# Designing a minibinder for a Segatella salivae protein

The target is a DNA breaking-rejoining protein from Segatella salivae, or possibly one domain of it.

Target sequence: MNKYILQKSSTRPNGWVLTDRENGIVITFDEGLFNESQNVTPLEDVSHTPQELARIMREMGEWVARYHGAICFKDTFVFEFSEDESELHLVRTKPPRWRLVLNRGEFDNIKLATSLRKAAEFLTKKVR

Starting binder sequence: MSELEEGKEELAEAVEEFDPDDEDEQRKKDRLRELLRQLDTADDAQIVIIVAQLGAIAFILEEE

This is the structural model for those sequences.
């Protein structure tokens, strides 16, 4: 019985559905853009902490990279949780390579709101 | 209402005002819209992941 199932999406053009059957997590993504285009959804009645979900997603990404990497990864940017899952990083994997810490420590509503406001600031771009 | 909801509203406004220059930027704008919709029904763990995804995409768009 396979823990991971990878199927073509019936609703998302050029999309794929990756399911972790043991943890009850589904990732949908566009072909070639696993990291940049993924949506993560728990199956019905499945619940995880943020740290557990991050670990599950990392393991799903490692599996698909090992066995299906040719169809999944043309991304320049990757989300990574730190080894202890206390930090969320954005990594640019092609030159110029860099790593940005997006979150650190606890993920409370104040820190989440700050992150959303920073994202809004990035998009607004002070063109003045 | 909450700090989180205020941040979400601020980002949603910025997303709609963002004017994409090409198909790749339009795709990213559509991703931001999709993630914001998902955020409305997300559980606590998903909220963390989605907020990170929103921040990353916004950062990438700014760096372009």
């Amino acid at each position: 019985m396979n823990k991971y199932i990878l199927q073509k999406s019936s609703t998302r053009p050029n999309g794929w559905v990756l399911t972790d059957r043991e943890n009850g997590i589904v990732i949908t993504f566009d072909e070639g853009l696993f990291n940049e285009s993924q949506n993560v959804t728990p199956l019905e009645d499945v619940s995880h902490t943020p740290q557990e979900l991050a670990r599950i997603m990392r393991e799903m990404g490692e599996w698909v990279a090992r066995y299906h990497g040719a169809i999944c990864f043309k991304d320049t940017f990757v989300f990574e949780f730190s080894e202890d899952e206390s930090e969320l990083h954005l990594v640019r994997t092609k030159p110029p390579r860099w790593r940005l810490v997006l979150n650190r420590g606890e993920f409370d509503n104040i820190k989440l709101a700050t992150s959303l406001r920073k994202a809004a600031e990035f998009l607004t771009k002070k063109v003045r | 209402m909450s700090e989180l909801e205020e941040g979400k509203e601020e980002l949603a406004e910025a997303v709609e005002e963002f004017d994409p220059d090409d198909e790749d930027e339009q795709r990213k704008k559509d991703r931001l819209r999709e993630l914001l919709r998902q955020l409305d029904t997300a559980d606590d763990a998903q909220i963390v992941i989605i907020v990170a995804q929103l921040g990353a995409i916004a950062f990438i768009l700014e760096e372009e």

All structures and outcomes here are computed predictions, plausible but untested by experiment.

## Step 1

Problem: How does the starting design respond to F18→M and I49→L?

Solution: The pair is predicted to diminish binding greatly, so the starting design stays the running best. Binder F18, in a loop, grazes target L123, while I49 in helix 3 rests against target L53 and M57. Both replacements remain hydrophobic, so shape may matter, but the variant has no reliable placement on the target to show how.

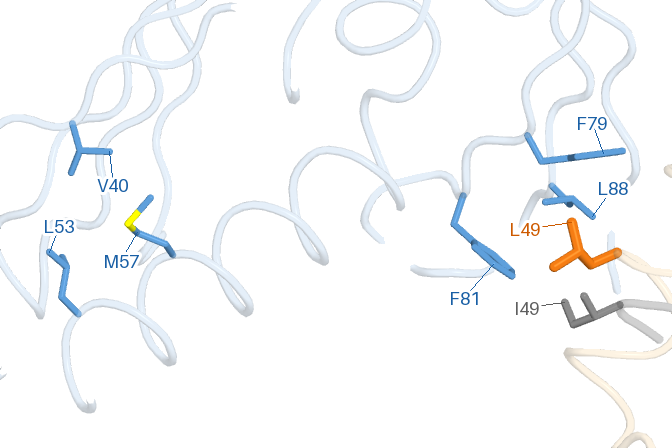
I49→L is shown with the old side chain in gray, the new one in orange and target residues, including L53 and M57, in blue. Here and below, any dashes link polar atoms that lie close in one sampled model; the discussion ignores those that don't recur across predictions.

## Step 2

Problem: What follows from R31→L together with E62→M?

Solution: The modelled interaction gets much weaker, and neither substitution is kept. Binder R31 in helix 2 lies near the like-charged target R12, yet touches target S37 and hydrogen-bonds to N39 and the Q38 backbone. Binder E62 leans on target F122. Leucine would remove the repulsion but also those hydrogen bonds, a possible cost that the variant's uncertain pose leaves unconfirmed.

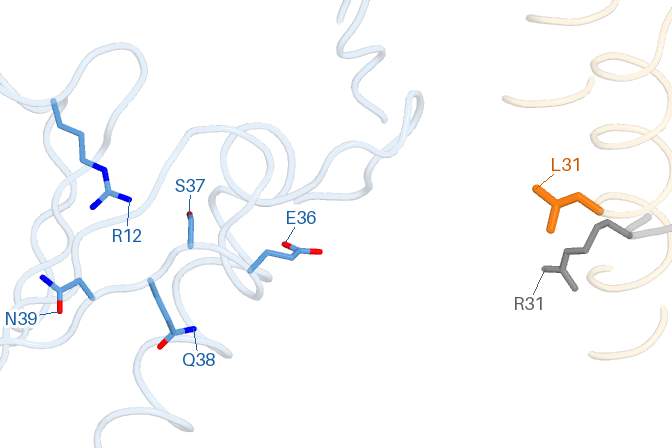
R31→L appears beside target R12, S37, Q38 and N39.

## Step 3

Problem: What do G7→W, Q38→D and Q46→F do to the complex?

Solution: They are predicted to destabilize it severely and are dropped. Binder Q38 and Q46 both hydrogen-bond to the backbone of target V40, with Q38 also bonding to target N39. Neither new side chain can donate a hydrogen bond. Tryptophan might also crowd target A113, L116 and R117, which binder G7 just reaches. No dependable pose emerges to separate these explanations.

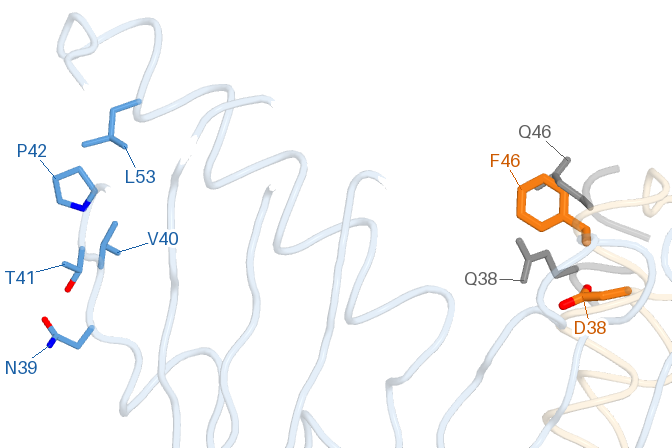
Q46→F and Q38→D are drawn with target N39, V40 and P42.

## Step 4

Problem: How does the binder fare with R27→L, R31→M and Q53→W?

Solution: The result is a large predicted loss, leaving the running best unchanged. Binder R27 forms a salt bridge with target E36, and binder R31 and Q53 hydrogen-bond to the backbone of target Q38. More hydrophobic side chains may suit this polar stretch poorly, although the variant cannot be placed with any certainty.

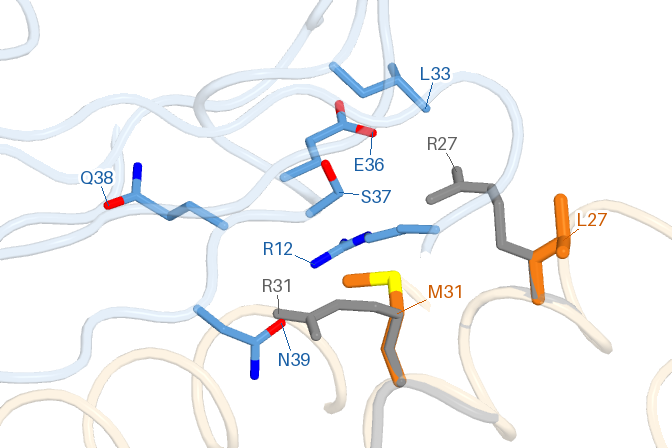
R31→M and R27→L are laid onto the earlier design's pose near target E36, S37 and Q38.

## Step 5

Problem: What is the effect of A52→M, Q53→K and E64→Q?

Solution: The set is predicted to be very harmful and is discarded. Binder M52 settles against target L88 and L102, which alanine hardly reaches, and binder Q64 gains a backbone hydrogen bond to target K126. Binder K53 still meets target F79, but both it and binder R31 lose their hydrogen bonds to the target Q38 backbone. Those losses may outweigh the added packing.

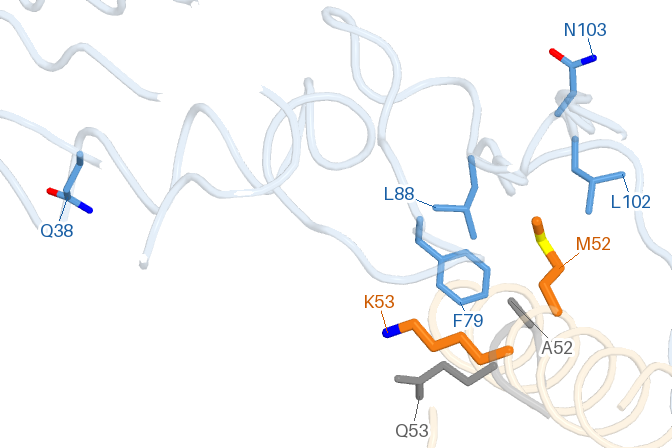
A52→M and Q53→K are shown among target Q38, F79, L88 and L102.

## Step 6

Problem: Where do G7→P, A14→P and F59→Y lead?

Solution: Predicted binding falls sharply, and the starting design stands. Binder G7 and A14 sit in helix 1, the latter against target A120 and L123. Proline lacks a backbone amide hydrogen and could disrupt that helix. Tyrosine adds a hydroxyl where binder F59 meets target W98, L100 and F122, but without a trustworthy pose its share is unknown.

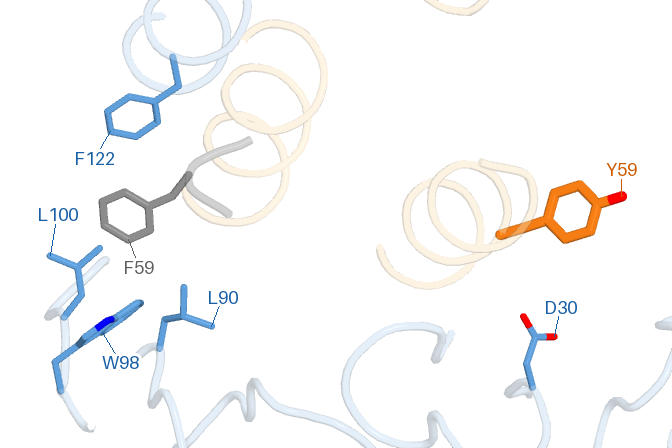
F59→Y is overlaid on the earlier design's pose beside target W98, L100 and F122.

## Step 7

Problem: What happens with E6→P, A45→P and Q53→M?

Solution: The modelled interaction becomes far weaker, so none is carried forward. Proline cannot keep binder E6's salt bridge to target R117, nor can methionine replace binder Q53's hydrogen bond to target Q38. Binder A45 touches target P50 and L53. Lost polar contacts or helix strain could be responsible; the variant's position is unresolved.

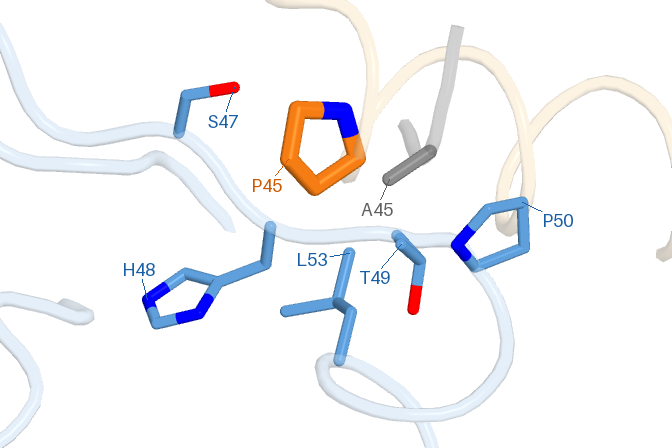
A45→P is placed on the earlier design's pose near target T49, P50 and L53.

## Step 8

Problem: How does A52→M perform alongside F59→R?

Solution: The pair is predicted to boost binding, and both substitutions enter the running best. Where binder A52 only brushes the target, M52 lies against target F79, L88, H89, L90 and L102. Its long, flexible side chain plausibly fills a mostly hydrophobic hollow. Binder R59 retains phenylalanine's contacts with target W98 and F122 but loses L100. Neither substitution is tested alone, and step 5 shows that M52 does not guarantee a gain.

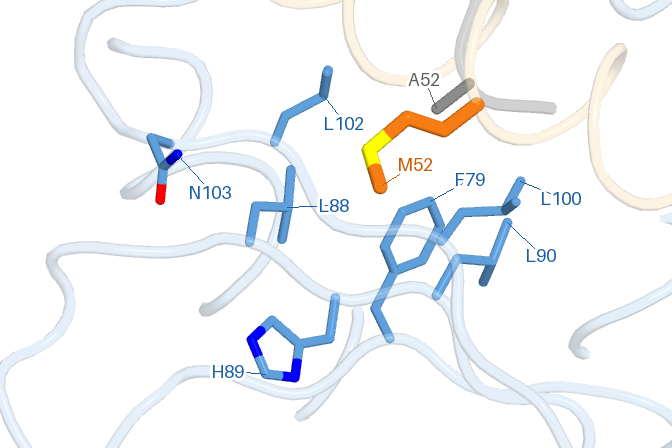
A52→M is surrounded by target F79, L88, H89, L90 and L102.

## Step 9

Problem: With binder M52 and R59 in place, what do K28→L, Q53→Y and E62→Y bring?

Solution: They bring a large predicted loss and are set aside. Binder L28 gives up lysine's faint contact with target E36. Binder Y53 meets target F79 and L88 but lacks glutamine's hydrogen bond to the target Q38 backbone, and binder R31 leaves target S37. Binder Y62 keeps target F122 and adds K125. A looser hold on the target's E36 to Q38 loop may outweigh the new packing.

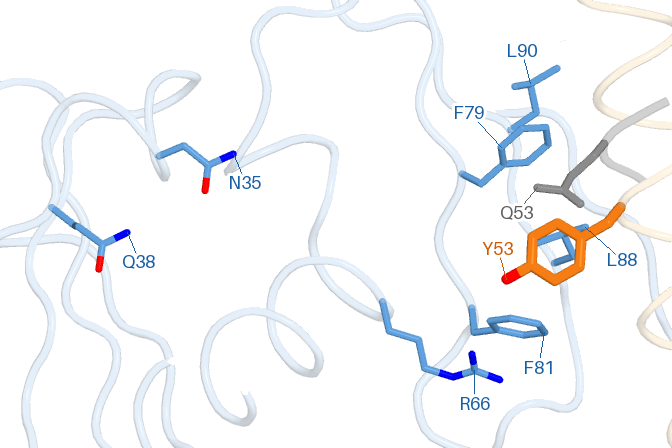
Q53→Y is seen with target Q38, F79 and L88.

## Step 10

Problem: What if Q53→Y comes with E10→V and F18→Y?

Solution: This combination is predicted to destabilize the complex greatly, and the running best holds. Valine cannot reproduce the salt bridge from binder E10 to target R117, which may contribute. The tyrosines alter binder sites near target L123 and Q38, but the pose is too uncertain to assign them contacts.

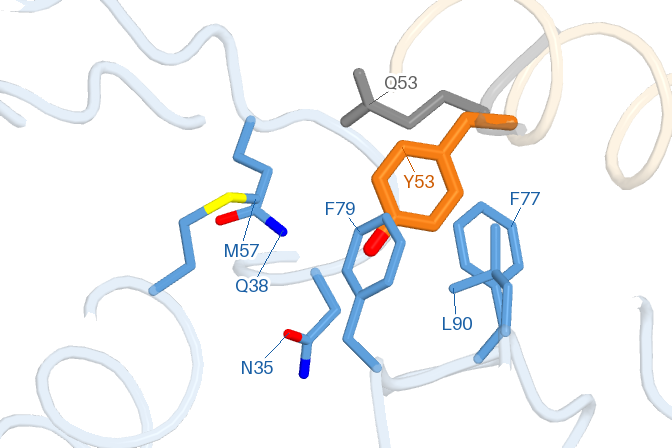
Q53→Y is superimposed on the earlier design's pose near target Q38, F77 and F79.

## Step 11

Problem: How do L4→Y and R59→V affect the design?

Solution: They are predicted to be strongly harmful and are not retained. Binder L4 nestles against target N109 and L112, and binder R59 lies along target W98 and F122. Tyrosine may be too bulky for the first site, or valine too short for the second. No credible pose is available to decide.

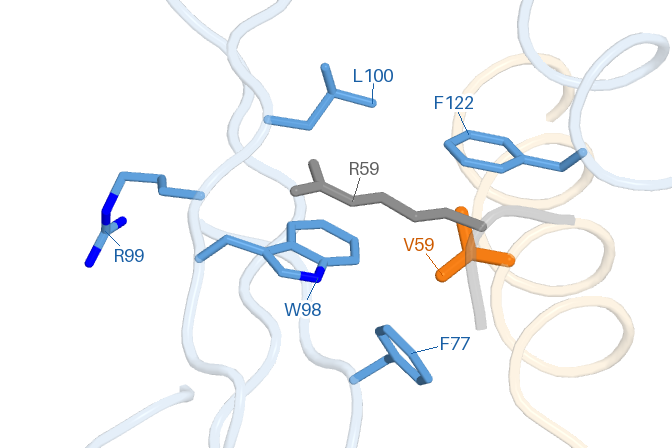
R59→V is pictured with target W98, L100 and F122.

## Step 12

Problem: What comes of Q38→H, L39→V and V48→E?

Solution: Modelled binding weakens drastically, so all three are dropped. Binder V48 contacts target P50 and F107, a nonpolar setting where a charge would probably be costly. Histidine may also disturb binder Q38's hydrogen bonds to target N39 and V40, while binder L39 only skims target L116. These remain guesses, since the variant finds no convincing placement.

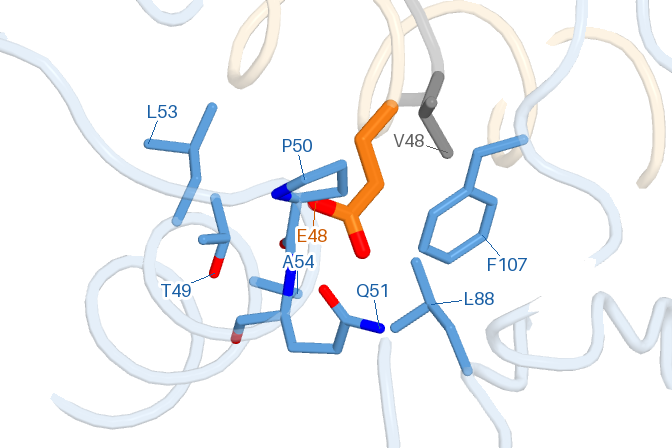
V48→E is laid onto the earlier design's pose beside target P50 and F107.

## Step 13

Problem: What is the outcome of L39→I with V51→A?

Solution: The predicted loss is large, and the running best is unchanged. Binder V51 presses against target L112 and L116, and alanine might leave a gap there. Isoleucine at binder position 39 branches closer to the backbone than leucine, which helices generally favor less. With the pose in doubt, either could matter.

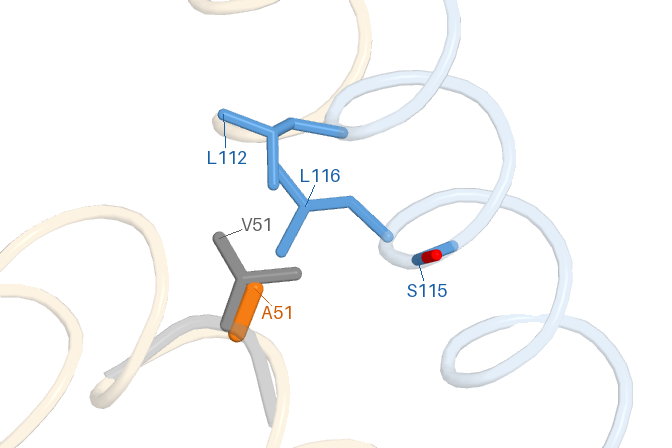
V51→A is overlaid on the earlier design's pose with target L112, S115 and L116.

## Step 14

Problem: How does the complex respond to K8→I, M52→V and L54→M?

Solution: The modelled interaction gets much weaker, and the set is rejected. Binder V52 keeps target F79 and L102 but loses methionine's reach to L88, H89 and L90. Binder positions 8 and 54 remain in marginal contact with target L116. The shorter side chain at 52 is therefore the likeliest cause, though it is not isolated.

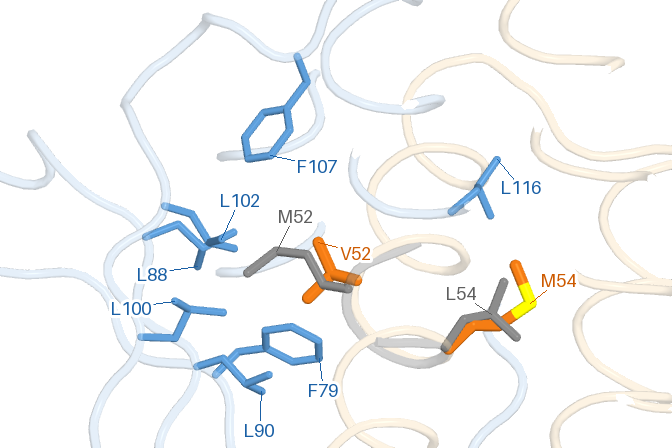
M52→V and L54→M are drawn with target F79, L88, L90, L102 and L116.

## Step 15

Problem: What happens when Q53→Y and E62→Y accompany G55→V?

Solution: The three are predicted to stabilize the complex and join the running best. Binder Y53 hydrogen-bonds to target Q38, replacing glutamine's bond to its backbone, and spreads across target F77, F79 and L90. Binder V55 reaches target L100 and S115, whereas glycine scarcely meets the target. Binder Y62 extends from target F122 to K125 and K126, and binder D19 and D21 newly engage target R128.

The same tyrosines belong to a large predicted loss in step 9. The difference may come from adding V55, from retaining binder K28, or from both.

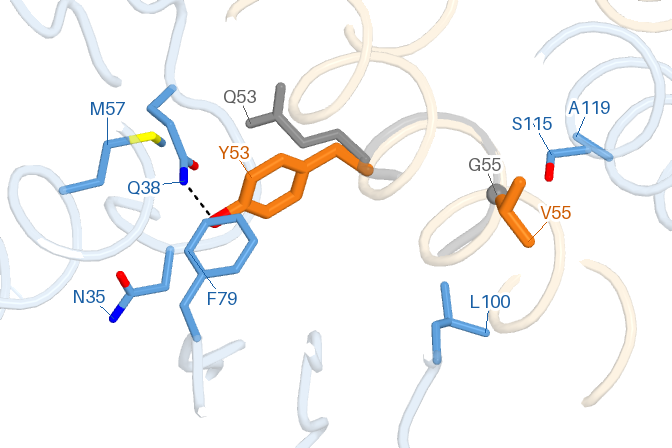
Q53→Y and G55→V appear with target Q38, F79, L100 and S115.

## Step 16

Problem: On this new running best, what do E10→Q, A45→P and L61→A do?

Solution: They are predicted to diminish binding steeply and are left out. Binder Q10 still touches target R117 but forms no salt bridge. Binder P45 trades target L53 for H48, and binder A61 loses target L123 while keeping its backbone hydrogen bond to K126. Lost charge pairing and thinner hydrophobic contact could both contribute.

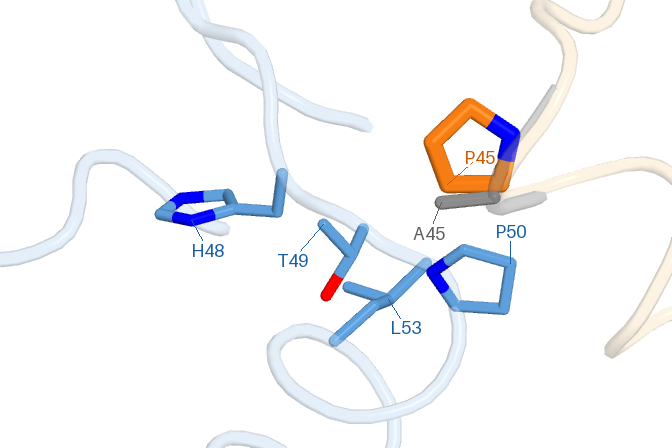
A45→P is shown next to target H48, T49, P50 and L53.

## Step 17

Problem: How do L11→F, R59→K and Y62→A change the interaction?

Solution: The modelled interaction gets weaker, though less dramatically than in step 16, and the running best stays. Binder F11 adds target L116 and L123 to leucine's contacts with A119 and A120, and binder K59 preserves those with target W98 and F122. Binder A62 keeps target F122 but loses K125 and K126. Removing the tyrosine ring may cost more than F11 adds, or F11 may displace binder L32, which loses target L123.

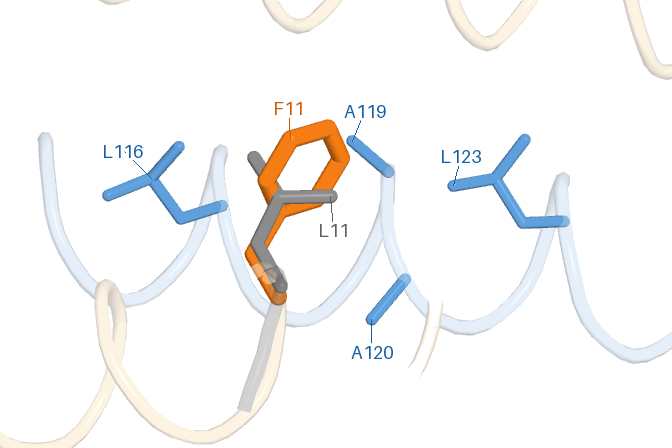
L11→F is displayed with target L116, A119, A120 and L123.

## Step 18

Problem: What results from D19→E and Y53→L?

Solution: A large predicted loss results, and neither is kept. Binder E19 retains the backbone hydrogen bond to target R128. Binder L53 still touches target F79 but loses F77, L90 and the hydrogen bond to target Q38. This points to position 53, where leucine offers neither a broad ring nor a polar tip, although the substitutions are not tested separately.

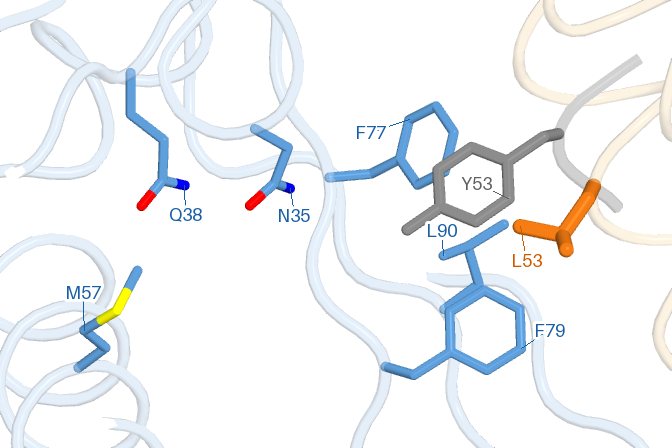
Y53→L is viewed among target Q38, F77, F79 and L90.

## The final design and what this target wants

The best design overall comes from step 15. It carries A52→M, Q53→Y, G55→V, F59→R and E62→Y, all in helix 3, and is predicted to bind far better than the start.

Final binder sequence: MSELEEGKEELAEAVEEFDPDDEDEQRKKDRLRELLRQLDTADDAQIVIIVMYLVAIARILYEE

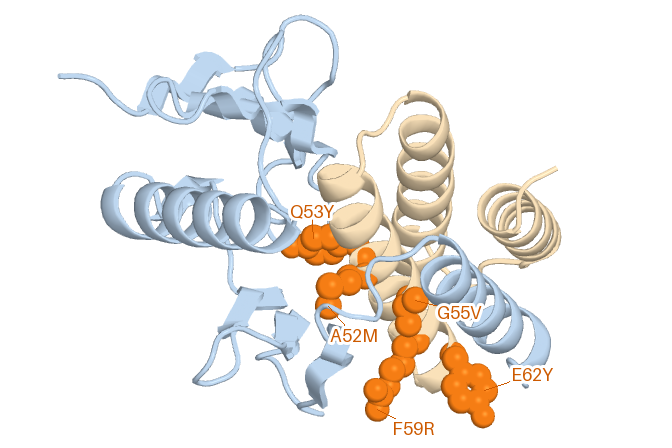
The whole final complex is shown with the target in pale blue, the binder in pale orange and the side chains that differ from the start as orange spheres.

The predictions favor a binder whose helix 3 fills the target's hydrophobic surface, though substitutions made in groups leave each preference an inference. Binder position 52 appears to want a long nonpolar side chain reaching target L88, L90 and L102. Position 53 does best when it hydrogen-bonds to target Q38 while touching F79, as tyrosine does alongside valine at 55. Arginine at 59 and tyrosine at 62 suit the region around target W98, F122 and K126.

Around this core, the favored design keeps nonpolar binder V48, I49, V51 and L61. It pairs acidic residues in helix 1 with target R117, binder D21 and E25 with target R128, and binder R27 and K28 with target E36. Binder Q38 and Q46 supply hydrogen bonds to target N39 and V40.

The predictions disfavor combinations that put proline into the helices, place a charge at binder position 48, shorten the side chains at 51, 52, 61 or 62, or give up salt bridges and hydrogen bonds for hydrophobic bulk alone.